Mutating a minibinder against a Panagrellus redivivus NR LBD protein

The target is an NR LBD domain-containing protein from Panagrellus redivivus, possibly a single domain of it.

Target sequence: MIDMSEAAIRDMYATEPVFGRHLDTLVNASLPMWYRTEELIRQIRGLGMTNEEQSIFLLLGMIEIITLLSSKPLITRLRVKPLRDTVFQSMRAYYLENFSSDCTGVRFGQLIMVLPLMNEIYNLFAEHRTLINLCNGITENYTPASLLKAFHSQQVHTNCFYR

Starting binder: MKTFKEIKKEFLEILKEDDGRIVLKNMIDILYALGIGSEEFYYPPNVDDDEDIQKIVDIILKDLGLDDE

Nothing here was measured in a lab: the structures are computed, and each outcome is a prediction drawn from them.

What does E17K do in the loop after the binder's first helix? Predicted affinity decreases sharply. Binder Glu17 forms a salt bridge with target Arg79, whereas lysine finds no lasting partner. The charge reversal probably replaces attraction with repulsion. The starting design remains the running best.

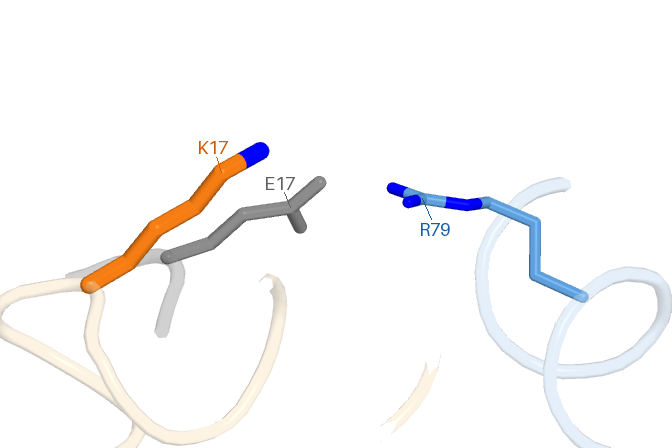
E17K beside target Arg79, with the old side chain gray, the new one orange and the target blue. Dashes in these pictures mark polar contacts in a single prediction; a bond that most other predictions lack is treated as absent in the text.

How does L24A/G35A/G37A fare, in the second helix and the following loop? This candidate is a much poorer predicted binder. Shortening binder Leu24 removes its contact with target Met62, and although Ala35 settles against target Phe161, Ala37 only grazes the surface. The binder also shifts. Lost hydrophobic bulk or a stiffer loop could be responsible, but the mutations cannot be judged separately.

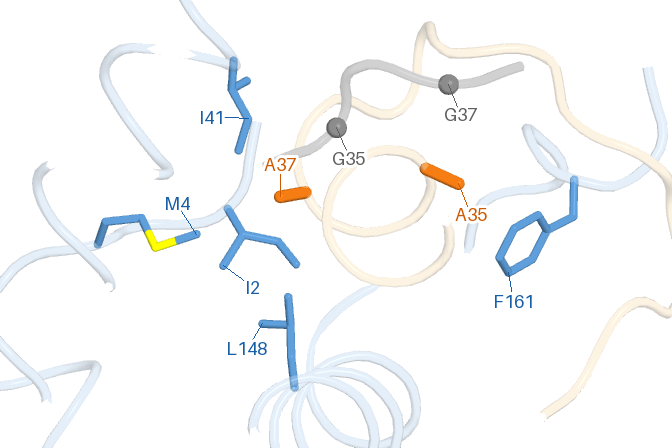
G35A and G37A near target Ile41, Leu148 and Phe161, with the old binder overlaid on the new pose.

What follows from I30F/L61I/L64W, in the second and third helices? The modelled interface deteriorates severely, and the binder cannot be placed reliably. In the running best, binder Ile30 lies against target Met118, Tyr122 and Phe125, Leu64 against target Ile56 and Val87, and Leu61 just reaches target Leu59. Large rings may crowd sites suited to aliphatic side chains, though the cause is unresolved.

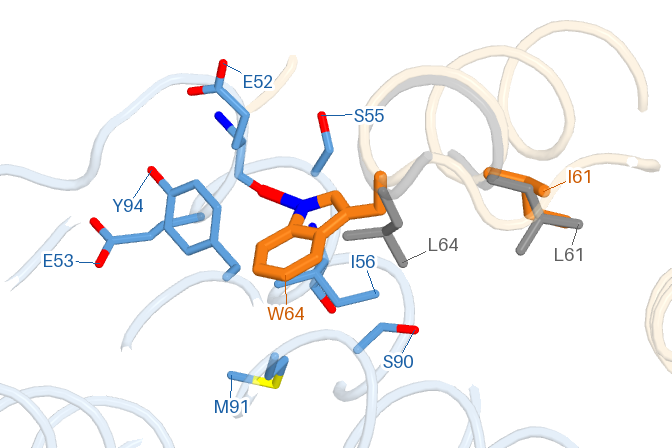
L64W and L61I near target Ser55, Ile56, Ser90 and Tyr94.

And E10Q/D29L/I60T, spread across the three helices? It is predicted to destabilize the complex greatly, leaving no trustworthy arrangement. Binder Glu10 and Asp29 lose the charges that pair with target Arg79 and Lys149, while Ile60, which rests on target Leu58 and Leu59, becomes smaller and more polar. Any of these changes could contribute.

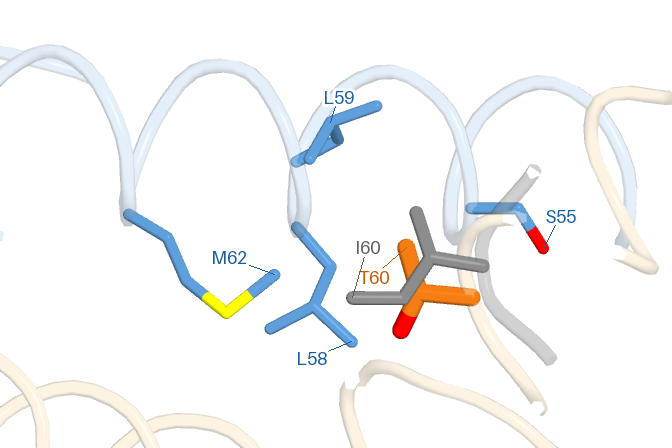
I60T near target Ser55, Leu58, Leu59 and Met62.

What about L31M, in the second helix? Predicted affinity increases. Binder Leu31 touches target Leu58 and Met118, while methionine keeps only Leu58, so extra local packing is not the explanation. The binder shifts, its Asp19 hydrogen bonding to target Ser71 and its Asp29 meeting target Phe125, as some other contacts lapse. The flexible, unbranched side chain may permit a better overall seating. L31M is carried forward in the new running best.

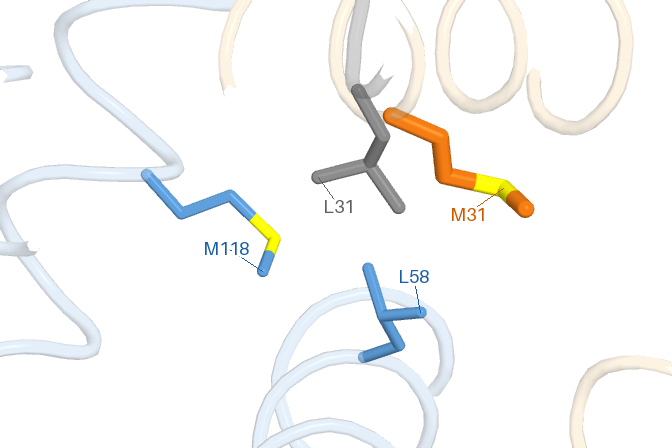
L31M beside target Leu58 and Met118.

How does the complex respond to D29Q, in the same helix? The modelled interface deteriorates markedly. In the running best, binder Asp29 now forms its salt bridge with target Arg129. Glutamine stays against target Phe125 and Ala145 and adds a hydrogen bond to target Thr143, but the ion pair is gone. A neutral hydrogen bond appears to be a poor substitute for negative charge here.

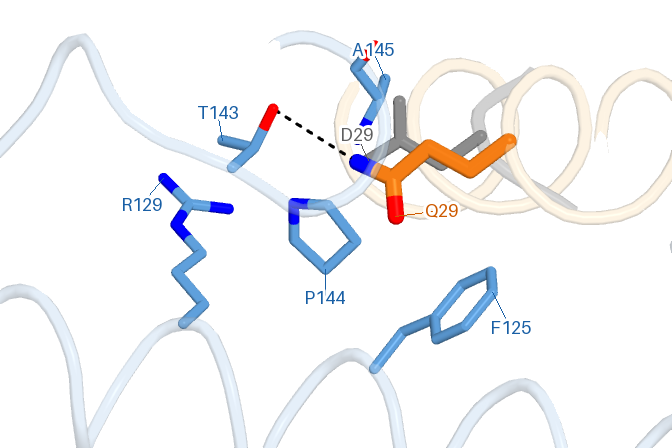
D29Q among target Phe125, Arg129, Thr143 and Ala145.

What comes of Y32V/I60Y/L61V, in the second and third helices? The result is a far poorer predicted binder. At binder position 32, valine keeps target Ala145 but loses Lys149, and Val61 no longer reaches target Leu59. Tyr60 still covers target Leu58 and Leu59, but lacks Ile60's backbone hydrogen bond to target Ser55. The shorter valines may leave gaps, though no mutation is tested alone.

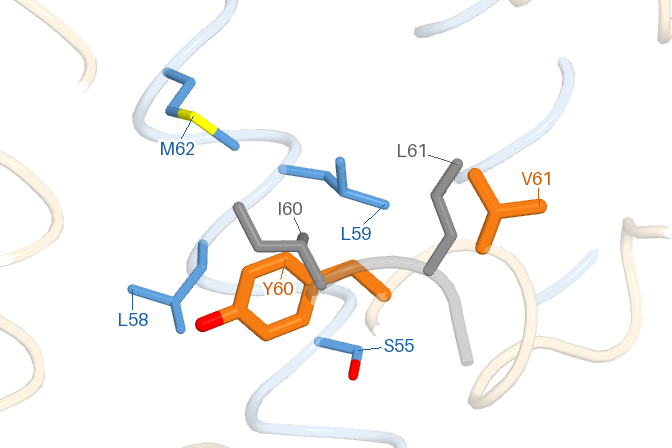
I60Y and L61V near target Ser55, Leu58 and Leu59.

Where does F4W/I7P/E39L lead, in the first helix and the long loop? Predicted affinity decreases. Binder Trp4 engages target Leu83, Thr86 and Val87, where phenylalanine made only glancing contact. Pro7 keeps target Leu83 but loses Pro82, and Leu39, like the glutamate before it, hardly meets the target. Proline lacks the backbone NH that a helix uses for hydrogen bonding, so it may offset any benefit from tryptophan.

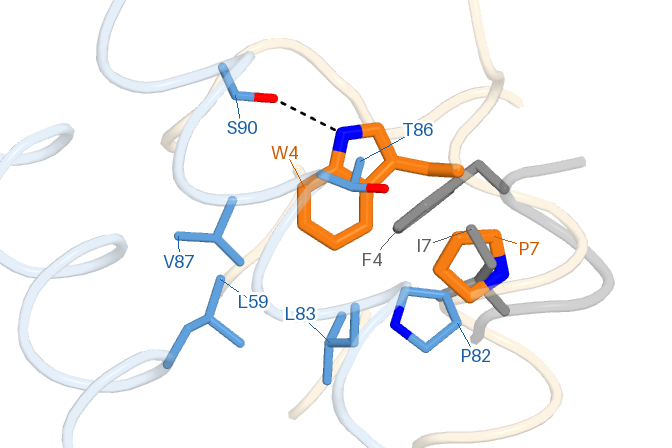
I7P and F4W near target Pro82, Leu83, Thr86 and Val87.

What is the effect of V23L, in the second helix? It is predicted to destabilize the complex strongly, and no dependable binding position emerges. Binder Val23 nestles against target Ile65, Ile66 and Leu69. Leucine is also hydrophobic, but it is longer and branches farther from the backbone, which suggests that this site has little spare room.

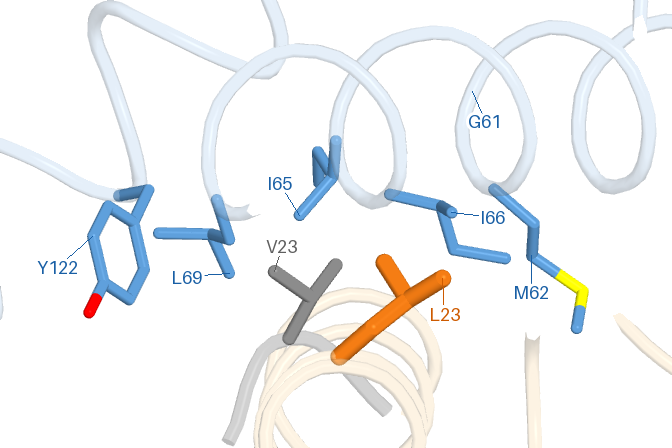
V23L among target Ile65, Ile66, Leu69 and Tyr122.

What happens with E40I, in the long loop? Predicted affinity is essentially unchanged. Neither glutamate nor isoleucine at binder position 40 holds a contact with the target, so the added hydrophobic surface presumably has nothing to bury against. The mutation is not kept.

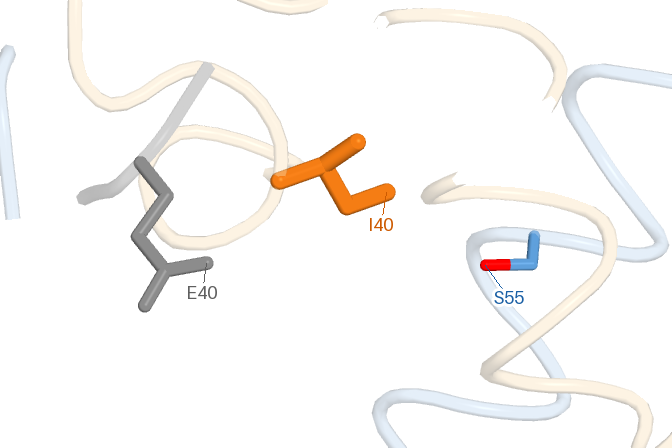
E40I near target Ser55, with the old binder overlaid on the new pose.

How does I30M do, in the second helix? This candidate is a poorer predicted binder. Methionine retains binder Ile30's contacts with target Met118 and Tyr122, but trades target Phe125 for Ile121. Binder Asp19 also loses its hydrogen bonds to target Ser71. Compact, branched isoleucine seems to suit this hydrophobic patch better than a long, flexible chain.

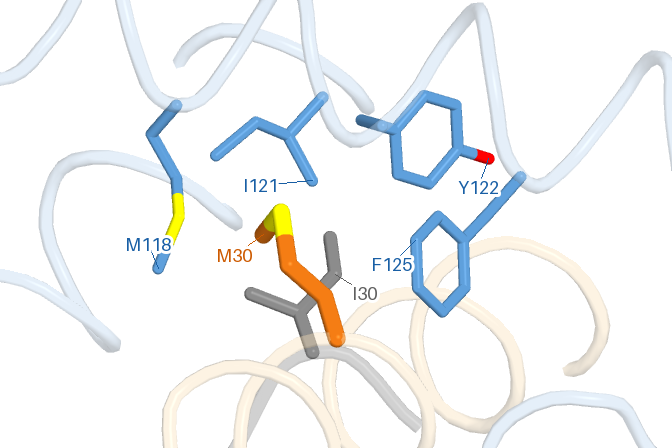
I30M among target Met118, Ile121, Tyr122 and Phe125.

What does I14D bring to the first helix? Predicted affinity decreases steeply, and the model cannot settle on a placement. Binder Ile14 lies against target Arg79, so an acid might seem a natural partner. But arginine also has a hydrocarbon stem. Aspartate probably gives up nonpolar contact there while putting charge in a partly buried spot.

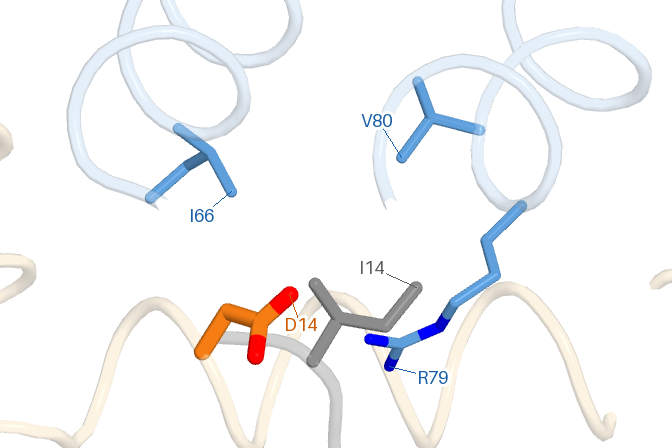
I14D near target Ile66, Arg79 and Val80.

And I7A, earlier in that helix? The modelled interface deteriorates substantially. Alanine still touches target Pro82 and Leu83, as binder Ile7 does, so the local partners do not explain the drop. Elsewhere, binder Asp19 and Ile60 lose hydrogen bonds to target Ser71 and Ser55. A smaller side chain may fill the site less fully and let the binder settle differently.

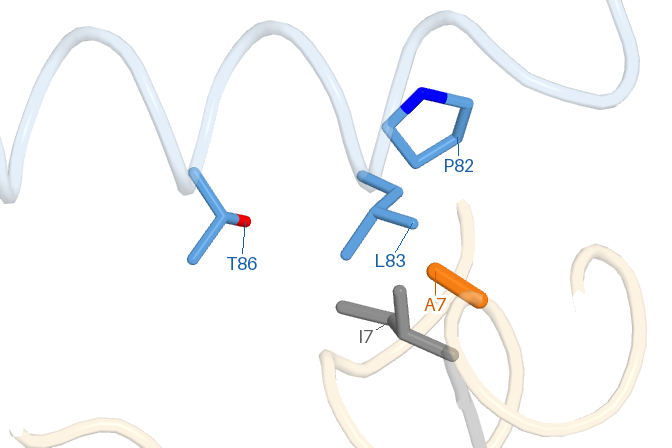
I7A beside target Pro82, Leu83 and Thr86.

How does K2R play out, near the binder's N-terminus? The modelled interface is about as good as before. Lysine and arginine both merely brush target Pro82, and preserving the charge at such a peripheral spot would be expected to matter little. The running best keeps Lys2.

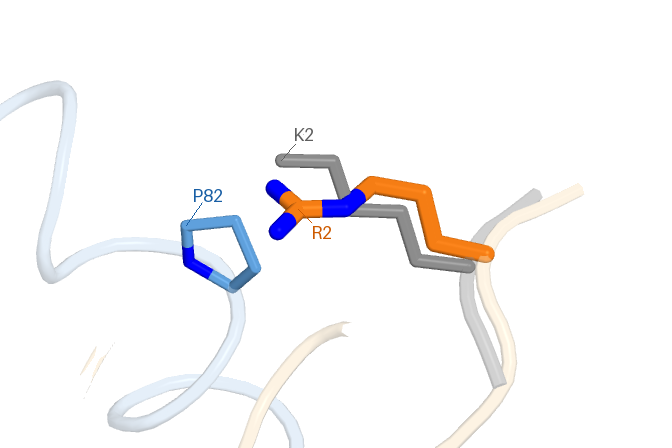
K2R near target Pro82.

What about E17T, in the loop after the first helix? Predicted affinity holds roughly level. Binder Glu17's salt bridge with target Arg79 disappears and threonine makes no stable contact, but binder Glu13 takes up the pairing. Alongside E17K, this suggests that position 17 can spare its negative charge when a neighbor steps in, yet tolerates a positive one badly. The mutation is not carried forward.

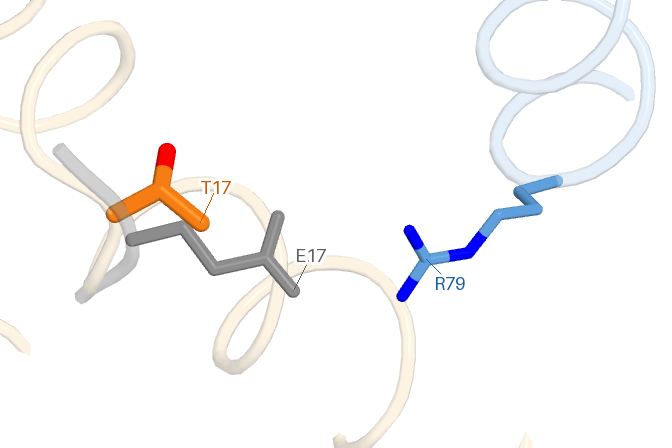
E17T beside target Arg79.

What results from F11K/L64I/L66H, in the first helix and near the C-terminus? It is predicted to destabilize the complex severely, with no credible bound arrangement. In the running best, binder Phe11 sits against target Met62 and Leu83, Leu64 against target Ser55 and Ile56, and Leu66 against target Thr86. Placing lysine in Phe11's nonpolar surroundings is a plausible cause, although the altered branching at 64 and added polarity at 66 may share the blame.

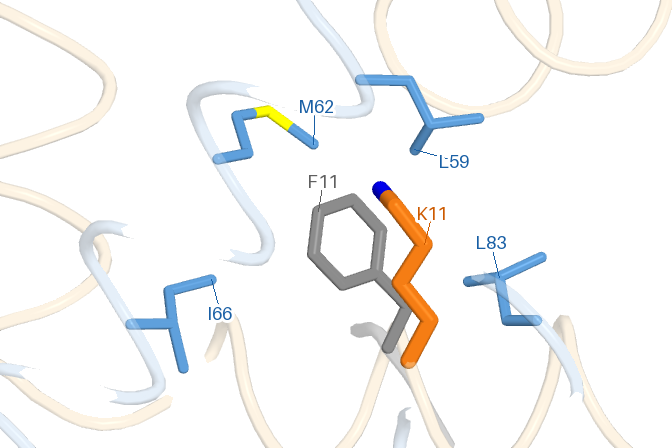
F11K near target Leu59, Met62, Ile66 and Leu83.

How does G20H/N26D/I36M fare, in the second helix and the following loop? The modelled interface improves. Where binder Gly20 had no lasting contact, histidine lies against target Ile66, Leu69 and Ser70. Asp26 gives up asparagine's hydrogen bonds to target Tyr122 and Arg129. Met36 keeps target Gln54 and reaches Met49, leaving Phe57 and Leu58. The binder shifts, and its Asp18 replaces Asp19 in hydrogen bonding to target Ser71. The surface covered by His20 may help, but the gain belongs to the set, and all three mutations enter the running best.

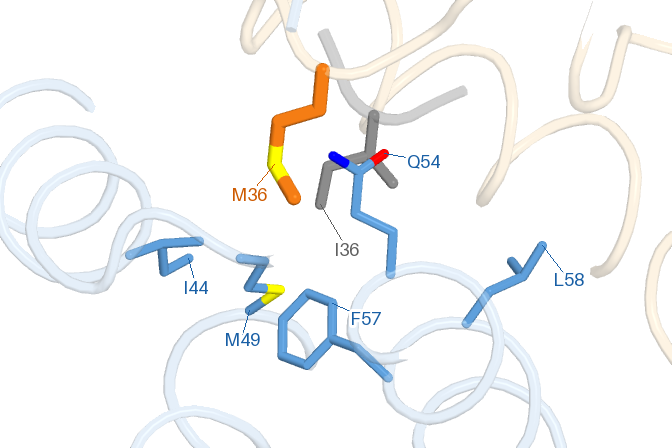
I36M among target Met49, Gln54, Phe57 and Leu58.

What does L24F/D50E/D63N do, in the second and third helices? Predicted affinity decreases. Binder Phe24 meets target Met62 as leucine did, Asn63 keeps aspartate's hydrogen bond to target Ser55, and position 50 stays clear of the target. In the long loop, binder Phe41 and Tyr42 lose their contacts with target Asn51 and Gln54. The mutated residues' own contacts do not explain the decline.

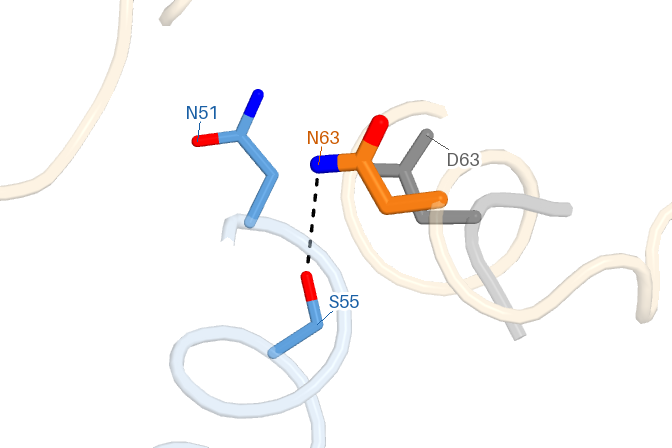
D63N near target Asn51 and Ser55.

The best design overall is therefore G20H/N26D/L31M/I36M, a better predicted binder than the start, with a confidently modelled interface.

Final binder: MKTFKEIKKEFLEILKEDDHRIVLKDMIDIMYALGMGSEEFYYPPNVDDDEDIQKIVDIILKDLGLDDE

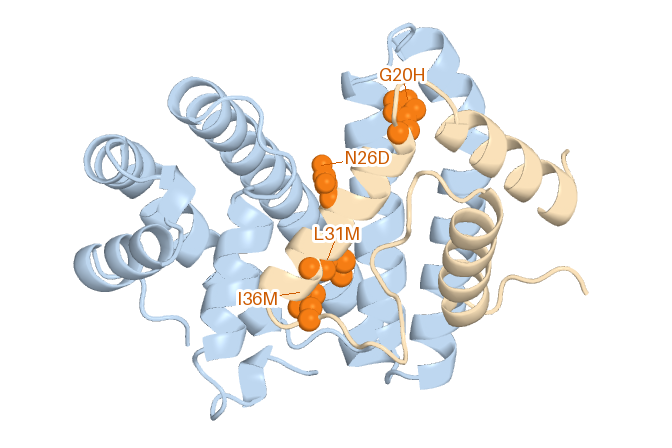
The final complex, with the target pale blue, the binder pale orange and side chains that differ from the start as orange spheres.

What does this target want from a binder? The predictions favor a closely fitted hydrophobic core on the second helix: small, branched Val23 against target Ile65 and Ile66, Met27 against target Met62 and Met118, Ile30 against target Tyr122 and Phe125, and flexible Met31 against target Phe57 and Leu58. On the first helix they favor substantial nonpolar side chains, with Ile7 at target Pro82 and Leu83, and Ile14 along target Arg79. Binder Phe11, Leu24, Ile60 and Leu64 extend this nonpolar surface, although they were changed only in combinations.

Around that core, the predictions favor an acid at binder position 29, within reach of target Lys149 or Arg129, and acids facing target Arg79. His20, Asp26 and Met36 are supported as a group, while positions 2 and 40 appear tolerant. The changes to avoid are positive charge at 17, neutralizing 29, aspartate at 14, trimming 7, and longer side chains at 23 or 30, even hydrophobic ones.